A binder for this site has to satisfy two kinds of chemistry at once. The target surface combines strand and loop backbone, whose polar groups need hydrogen-bonding partners, with aromatic and aliphatic side chains that need close, greasy contact. Acidic residues lie among them and favor positive charge nearby. The target is a PemK/MazF family toxin from Thermodesulfobacteriota, a member of a type II toxin-antitoxin system; the binder is a nanobody, a single antibody domain that reaches out with three loops, CDR1 to CDR3.

Target sequence: MYSRGAVFFDDNFRYLNTPGETGEKILILINTPKSDDHLILVKTTSQQHSKPQLPGCIDSHHKIFYMPVGSDILSKNTWIQLDDHFLFQQQHAAKVFKHLGNLKPKTIKNIVDCFLLHNEDDLSPIIKNMILPPVSQGIQALAAKFNNKR

Starting nanobody sequence: QVQLQESGGGLVQPGGSLRLSCAASGFTVSTYVVGWFRQAPGKEREFVAASDWRRGSTNYADSVKGRFTISTDNAKNTVYLQMNSLNSGDTAVYYCAAVEGGAVYRGLEASALYWGQGTQVTVSS

Predicted starting complex, target first:
Amino acid sequence: MYSRGAVFFDDNFRYLNTPGETGEKILILINTPKSDDHLILVKTTSQQHSKPQLPGCIDSHHKIFYMPVGSDILSKNTWIQLDDHFLFQQQHAAKVFKHLGNLKPKTIKNIVDCFLLHNEDDLSPIIKNMILPPVSQGIQALAAKFNNKR
Amino acid sequence: QVQLQESGGGLVQPGGSLRLSCAASGFTVSTYVVGWFRQAPGKEREFVAASDWRRGSTNYADSVKGRFTISTDNAKNTVYLQMNSLNSGDTAVYYCAAVEGGAVYRGLEASALYWGQGTQVTVSS
């Protein structure tokens, strides 16, 4: 079952804009998908140039979250690259991704907060609604109460 | 509401050309990865071309490289697929699809959030 903070491994991750090579990537799920939702993933690297300072959300220009070894389940210092996100259908992910484990709840909360801090204004409402945690969704629902449903 | 509508399909002779259009509403095509897929009868849907305007990249399936060109008209919020030197192997329903965020070539079809309804291209003598 998919929940935000799930950590995946893809041994053949290929960017659309990268010349013909594929590579291994660790990916982090930043949403808890409903039955038909896509997974929303961010990529990581362990090979970032280290001027590593403090853990956590770093410099808005590069949109990075630093997760040092020992702070969570990953075995290397990890830079989470929040300048992009990737969508995958759940059925595709089940065939391709290997589940490595789940980040601690506080770690994934801090990553999602960092992602939204840097990207919220550029996200479509549909994607934003799939990422927002329950508390933020509650606030968003109050703001929208005059427009719809219940 | 996000919608994609393909047009421009039809019957064409081998060696001929067609230009497909994908008109988008509910989002700006220049902020999404927009791609074209096709499905021939009895076959699985296959990738044709995609453009990632934000990152300045385009990609084509090997079977269409040099013959097909993807382009965008931002004023009309429309993505085009120019198809030249058509042959019988190009006969299919052509779909456009849109992805928000980064596109992964191996998973592009699985990444698409929105799909058009398709337009038929038939290449026959």
């Amino acid at each position: 079952m998919y929940s935000r903070g799930a950590v995946f491994f893809d041994d053949n991750f290929r960017y659309l804009n990268t010349p013909g090579e594929t590579g291994e990537k660790i990916l982090i799920l930043i949403n808890t998908p409903k039955s038909d939702d896509h997974l929303i993933l961010v990529k990581t690297t362990s090979q970032q140039h280290s001027k590593p300072q403090l853990p956590g959300c770093i410099d808005s220009h590069h949109k990075i979250f630093y997760m040092p070894v020992g702070s969570d389940i990953l075995s290397k210092n990890t830079w989470i690259q929040l300048d992009d996100h990737f969508l995958f259908q759940q059925q595709h992910a089940a065939k391709v991704f290997k589940h490595l484990g789940n980040l601690k709840p506080k770690t994934i909360k801090n990553i999602v907060d960092c992602f939204l801090l840097h990207n919220e204004d550029d996200l479509s409402p549909i994607i934003k609604n799939m990422i927002l945690p329950p508390v933020s969704q509650g606030i968003q629902a109050l703001a929208a109460k005059f427009n719809n449903k219940r | 509401q996000v919608q994609l509508q393909e047009s421009g399909g039809g019957l064409v002779q081998p060696g001929g050309s067609l230009r497909l259009s994908c008109a988008a509403s509910g989002f700006t095509v220049s902020t999404y990865v927009v791609g074209w897929f096709r499905q021939a009868p009895g076959k699985e849907r296959e990738f044709v071309a995609a453009s990632d305007w934000r990152r300045g990249s385009t990609n084509y399936a090997d079977s269409v490289k040099g013959r097909f060109t993807i382009s965008t008209d931002n004023a009309k919020n429309t993505v085009y697929l120019q198809m030249n030197s058509l042959n019988s192997g190009d006969t299919a329903v052509y779909y456009c699809a849109a992805v928000e965020g980064g596109a992964v070539y191996r998973g592009l079809e699985a990444s698409a959030l929105y799909w058009g309804q398709g337009t038929q291209v038939t290449v026959s003598s």

Residues are numbered sequentially along each chain as shown. Every structure and outcome here was computed by a structure prediction model, and none has been tested by experiment. Each mutant was compared with the baseline, the best design so far, and replaced it only if it came out ahead.

In the starting design, CDR3 lay along the target's F13-L16 loop and its 85-89 stretch, making many backbone hydrogen bonds. CDR2 covered L16 and N17, with binder R55 forming a salt bridge to target D84.

The first mutant combined G102H, Y105K and R106S in CDR3, and it is expected to be a weaker binder. In the baseline, G102 made backbone hydrogen bonds to target D84 and H85, Y105 packed against R14 and L16, and R106 paired with D10. The model could not place the new side chains with confidence. Placing lysine near target R14 probably brought like charges together, but the three effects cannot be separated.

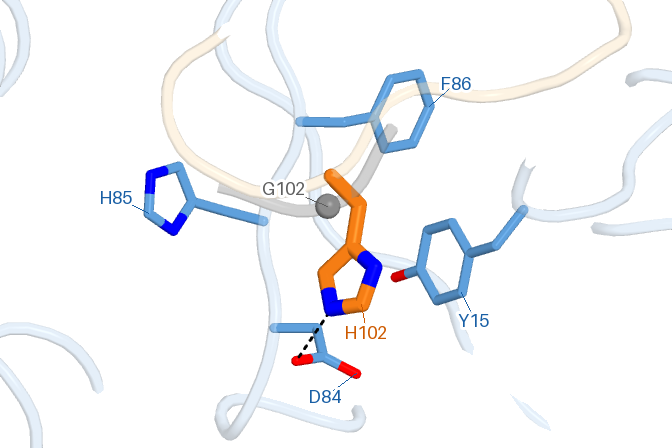
G102H in the binder, with the old side chain in gray, the new one in orange, and target residues Y15, D84, H85 and F86 in blue. Only one of the repeated predictions is pictured each time, with dashes for its possible hydrogen bonds; a bond that most other predictions lack is treated as absent in the text.

The next mutant carried A103T alone, and computed binding stayed about level, so the baseline stood. A103 had bonded backbone to backbone with target L16 and packed against it. In the mutant, T103 made only a slight contact with F86. The contacts do not explain why this shift cost so little.

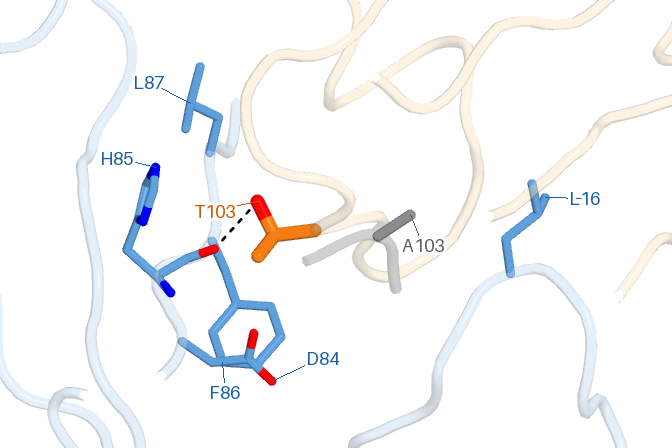
A103T in CDR3, beside target residues L16, D84, H85, F86 and L87.

N59F, G101T and S111P were then made together, and the mutant came out far behind in the prediction. The side chains of N59 and S111 had hydrogen-bonded to the backbone of target L16 and L87, respectively, while G101 lay lightly against D84 and H85. Neither phenylalanine nor proline has a side chain able to replace those bonds, a likely part of the loss. No reliable arrangement emerged for the mutant.

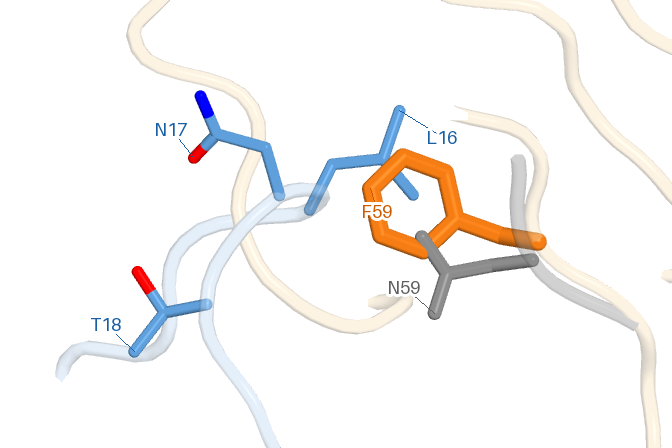
N59F in CDR2, laid onto the earlier design's pose, near target residues L16, N17 and T18.

S111V, tested by itself, is expected to give a weaker binder. S111 had used its side chain to hydrogen-bond to the backbone of target L87. Valine is greasy and cannot make that bond, which probably explains the drop, although the mutant's own contacts were too uncertain to read.

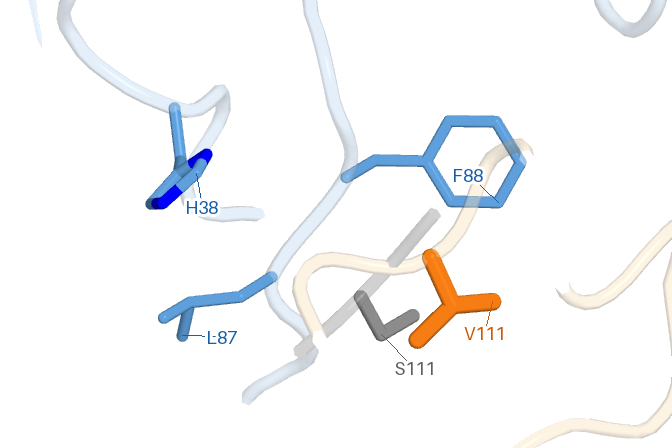
S111V in CDR3, with target residues H38, L87 and F88.

With A112H as the only substitution, computed binding went down. A112 had hydrogen-bonded to target H38 through its backbone, a bond that does not depend on the alanine side chain. The likelier problem is the bulk of histidine where a very small side chain had been; the model offered no trustworthy position for it.

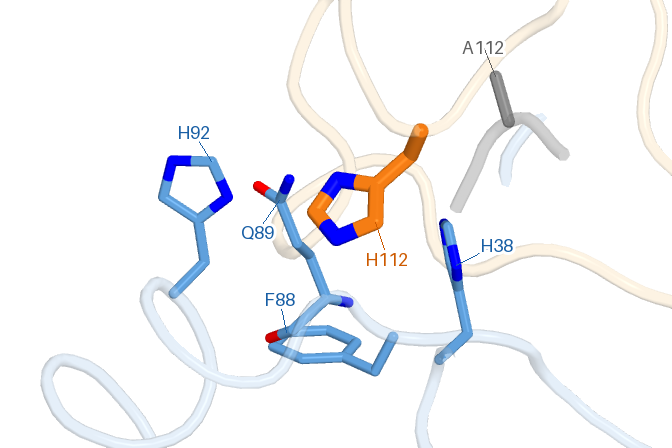
A112H in CDR3, with target residues H38, F88, Q89 and H92.

The mutant with N59F, G101S and L113F fell far behind the baseline in the prediction. N59 had bonded to the L16 backbone, G101 had grazed D84 and H85, and L113 had packed on H38 and L87. Phenylalanine at 113 stays greasy but is larger and differently shaped, so fit may have suffered there; N59F again removed a polar side chain. The interface was not confidently predicted, and the shares of blame remain unknown.

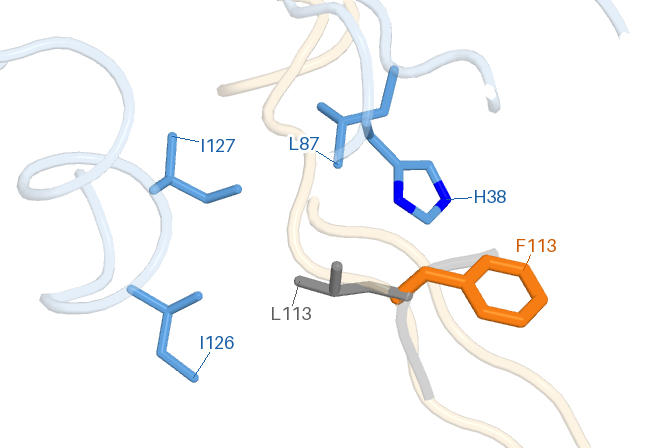
L113F in CDR3, laid onto the earlier design's pose, near target residues H38, L87, I126 and I127.

Y32H, S111P and Y114F came next as a set, and the mutant is expected to be a much weaker binder. Y32 had touched target S124 only lightly, S111 had held the L87 backbone, and Y114 had packed on I126. Proline's lack of a hydrogen-bonding side chain is a plausible contributor, but the set does not isolate it, and no dependable pose was available for comparison.

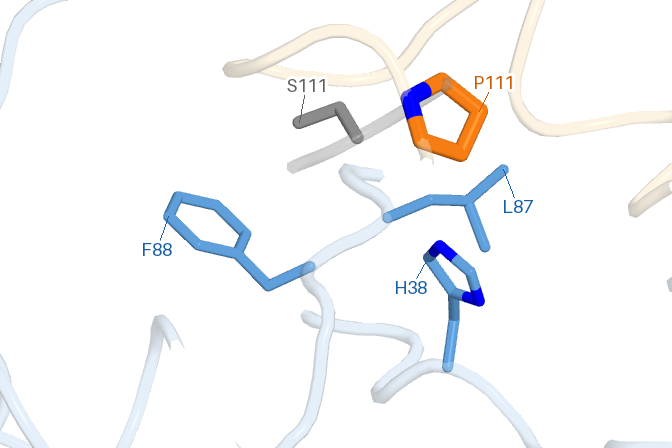
S111P in CDR3, with target residues H38, L87 and F88.

G102A, V104T and R106G were introduced together, and this mutant came out ahead in the prediction, becoming the new baseline. A102 kept the backbone bond to target H85 and packed on Y15, D84 and F86, though the backbone bond to D84 was gone. T104 still packed on F13, R14 and F86, but no longer on F88. G106 gave up R106's salt bridge with D10 and merely grazed H92. Elsewhere, D52 and S57 gained hydrogen bonds to N17. The small methyl group of A102 may have added useful contact, but the gain belongs to the set.

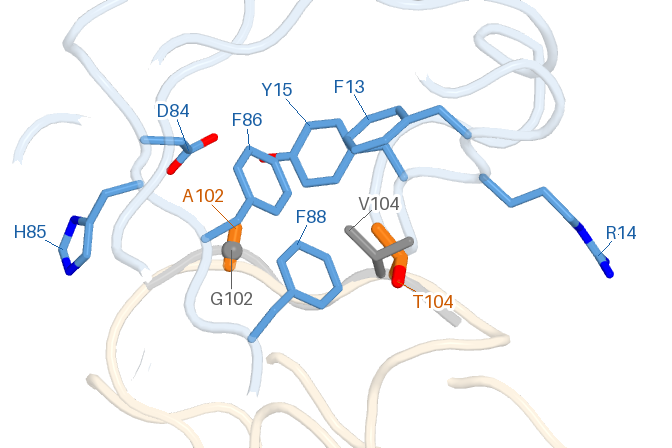
V104T and G102A in CDR3, with target residues F13, R14, Y15, D84, H85, F86 and F88.

On this new baseline, D52G, R55V and Y114N were combined, and computed binding went down sharply. D52 had hydrogen-bonded to target N17, R55 had packed on N17 and paired with D84, and Y114 had touched I126. Glycine and valine carry no charge, so the D52 bond and the R55 salt bridge could not be remade by those side chains, a probable source of much of the loss. The model did not settle on a pose.

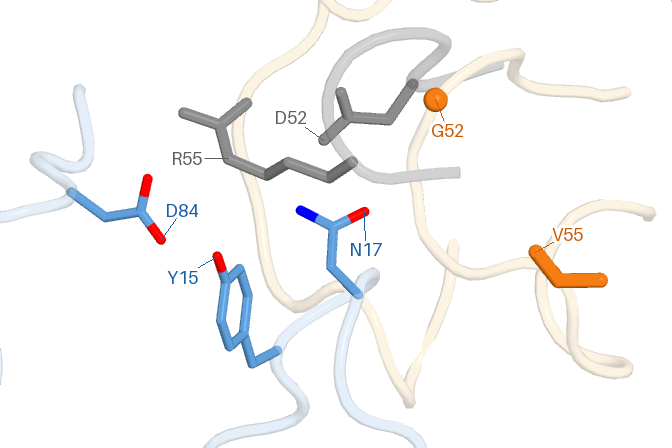
R55V and D52G in CDR2, laid onto the earlier design's pose, near target residues Y15, N17 and D84.

R55S was then examined alone, and it is expected to bind more weakly than the baseline. S55 still packed on target N17, but the salt bridge with D84 disappeared, as did the S57 hydrogen bond to N17. Losing a positive charge opposite an acidic residue is the simplest explanation.

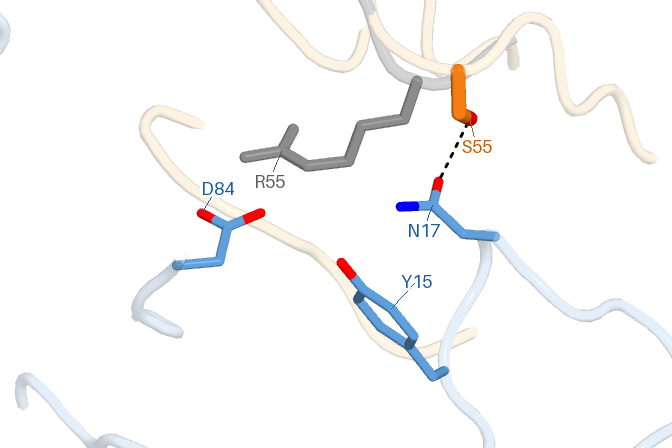
R55S in CDR2, with target residues Y15, N17 and D84.

A mutant bearing R55K, T104S and Y105D came out behind the baseline. K55 kept the salt bridge with target D84 but not the packing on N17. S104 touched F13 alone, having lost R14 and F86, and D105 kept its backbone bond to R14 but packed only on L16. R54 gained a salt bridge with D84, while D52 and S57 lost their bonds to N17. Reduced side-chain contact probably outweighed the gains, though no single substitution can be blamed.

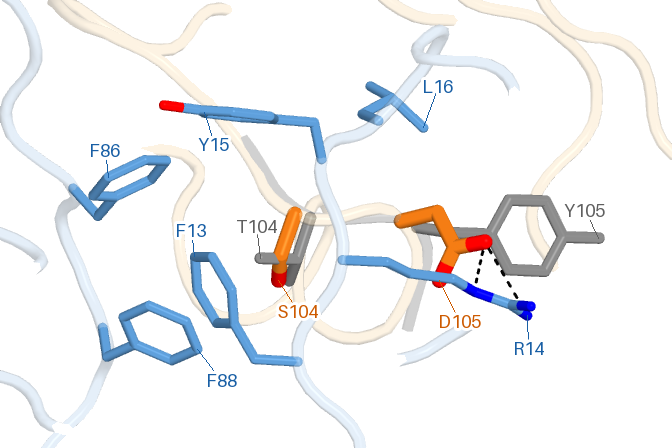
T104S and Y105D in CDR3, with target residues F13, R14, Y15, L16, F86 and F88.

E100D was a single substitution, and its mutant fell far behind in the prediction. E100 had hydrogen-bonded to both the backbone and the side chain of target S124 and packed on I127. Aspartate has the same charge but is shorter, so reach, rather than charge, is the likely difficulty. Its contacts could not be assigned with confidence.

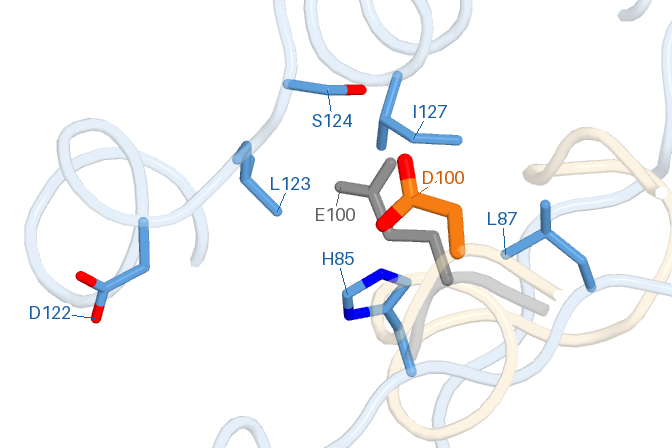
E100D in CDR3, laid onto the earlier design's pose, near target residues H85, L87, D122, L123, S124 and I127.

Grouping A50T, R55S and G101L gave a mutant expected to be a far weaker binder. A50 had sat lightly against target L16 and G101 against H85, while R55 had carried the salt bridge to D84. R55S had already lowered computed binding alone; here the drop was larger, so the added bulk at 50, at 101 or at both may have contributed. The predicted pose was too unsure to tell.

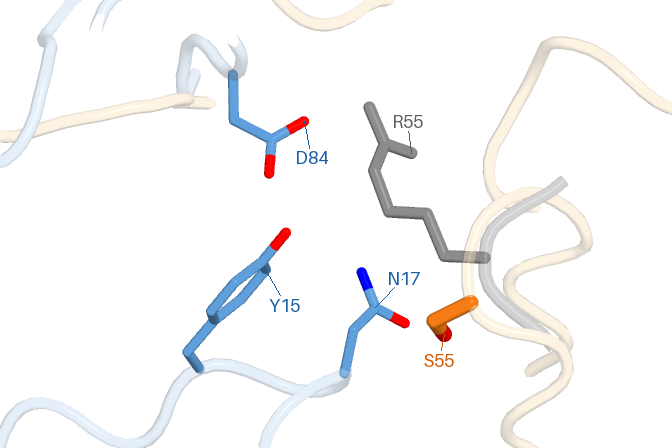
R55S in CDR2, laid onto the earlier design's pose, near target residues Y15, N17 and D84.

For N59Y, G101E and T104S together, computed binding dropped by a large margin. N59 had packed on target L16, G101 had brushed H85, and T104 had packed on F13, R14 and F86. Tyrosine and glutamate are both much larger than what they replaced, so crowding is a reasonable suspicion, but without a firm pose it stays one.

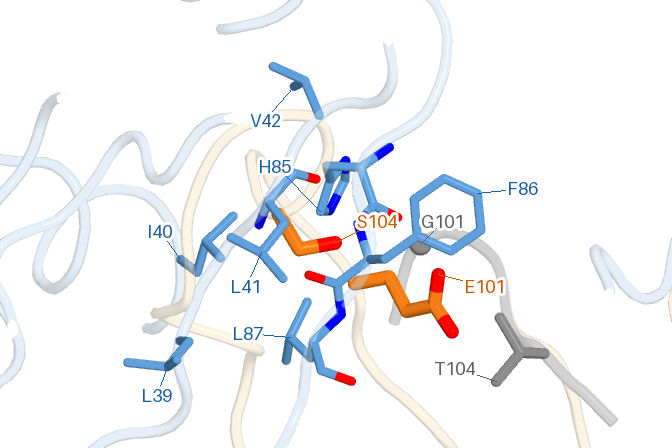
T104S and G101E in CDR3, laid onto the earlier design's pose, near target residues L39, I40, L41, V42, H85, F86 and L87.

R55N, N59F and T104W were made at once, and the mutant trailed the baseline by a wide margin in the prediction. Asparagine has no charge to offer target D84, and phenylalanine replaced the polar side chain beside L16. Tryptophan, though suited to aromatic neighbors, is far larger than the threonine that had fitted against F13, R14 and F86. Any of these could have contributed; the model found no convincing placement.

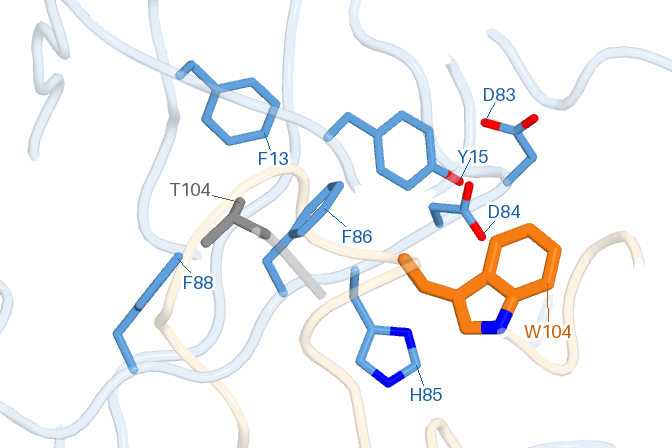
T104W in CDR3, laid onto the earlier design's pose, near target residues F13, Y15, D83, D84, H85, F86 and F88.

V33N, D52H and S111T formed the next set, and a much weaker binder is expected. V33 had lightly touched target L16, D52 had bonded to N17, and S111 had bonded to the L87 backbone. Threonine retains a hydroxyl, so lost polarity cannot account for that position; its extra methyl might have interfered. Asparagine also put a polar group beside greasy L16. The pose was unresolved, leaving the causes entangled.

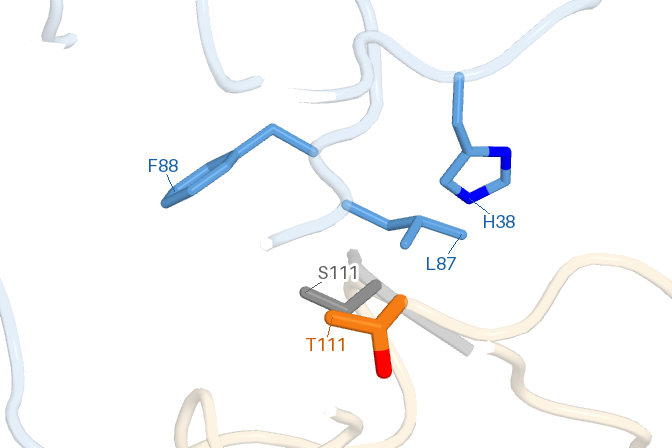
S111T in CDR3, with target residues H38, L87 and F88.

A103T was tried again, now on the changed baseline, and this time computed binding went up; T103 was carried forward. It kept the backbone bond to target L16 and also packed on that residue, while binder R54 gained a salt bridge with D84. The added methyl probably improved contact with L16. The same substitution had made little difference in the starting design, so its value appears to depend on its surroundings.

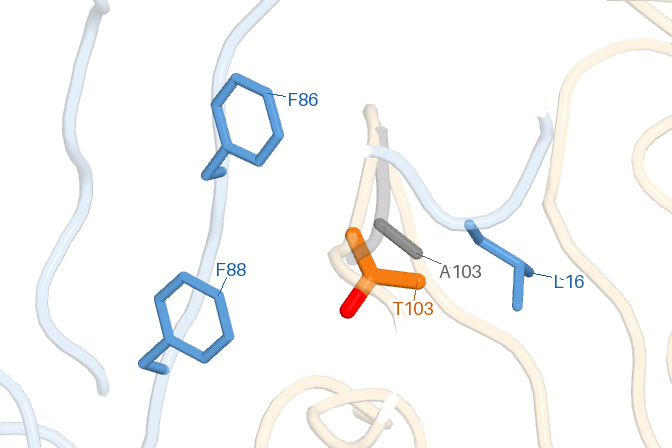
A103T in CDR3, on the later baseline, with target residues L16, F86 and F88.

V33I, W53Q and L108F were joined in one mutant, which came out ahead of the baseline and replaced it. I33 now packed on target L16, which V33 had only touched, and F108 made a slight contact there. Position 53 had no steady target contact before or after, and T104 lost its packing on F86. Isoleucine's larger greasy surface is a plausible source of benefit, though the three effects were not separated.

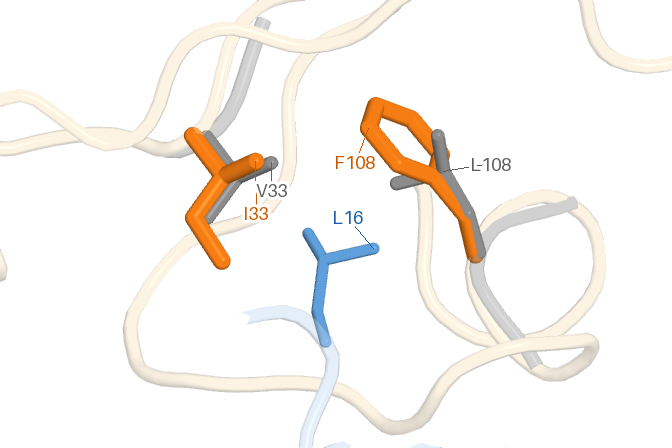
V33I in CDR1 and L108F in CDR3, with target residue L16.

This last mutant was the best design overall, with much stronger computed binding than the start. It carries V33I, W53Q, G102A, A103T, V104T, R106G and L108F.

Final nanobody sequence: QVQLQESGGGLVQPGGSLRLSCAASGFTVSTYIVGWFRQAPGKEREFVAASDQRRGSTNYADSVKGRFTISTDNAKNTVYLQMNSLNSGDTAVYYCAAVEGATTYGGFEASALYWGQGTQVTVSS

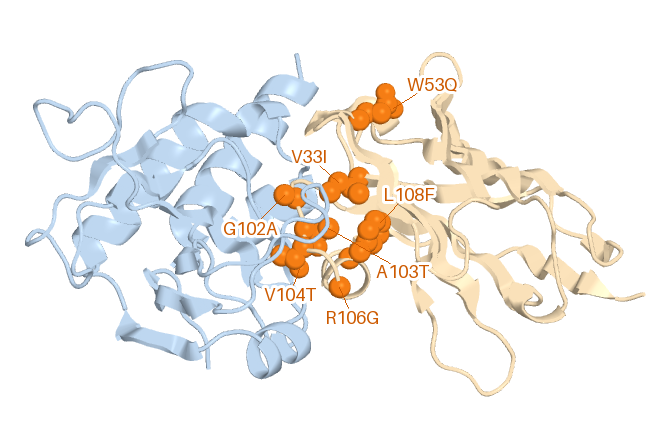
The whole final complex, with the target in pale blue, the binder in pale orange, and the side chains that differ from the start as orange spheres.

Taken together, the predictions favor a binder that meets the target's backbone with well-placed polar groups and fills the spaces between them with modest side chains. At 100, glutamate is favored for S124, and even the shorter aspartate was heavily penalized. At 111, serine suits the L87 backbone: valine alone was worse, and proline and threonine appeared only in sets that fared badly. At 55, arginine is favored because it can both pair with D84 and pack on N17. Serine alone was worse, while lysine, valine and asparagine were tested only in company.

Around L16, the predictions favor small or medium greasy contact: isoleucine at 33 and threonine at 103, the latter only in the later background. Asparagine at 59 looks worth keeping, since every set that replaced it with an aromatic residue did much worse. Threonine at 104 belonged to an improved set, whereas sets with serine or tryptophan there fell behind. Alanine is favored over histidine at 112, and alanine at 102 came with a gain that histidine there did not, though both of those were in sets. Glycine at 101 also seems best left alone, with the same caution. What to avoid, then, is bulk where CDR3 runs close to the target, and the loss of a side chain that holds the target's backbone or answers D84.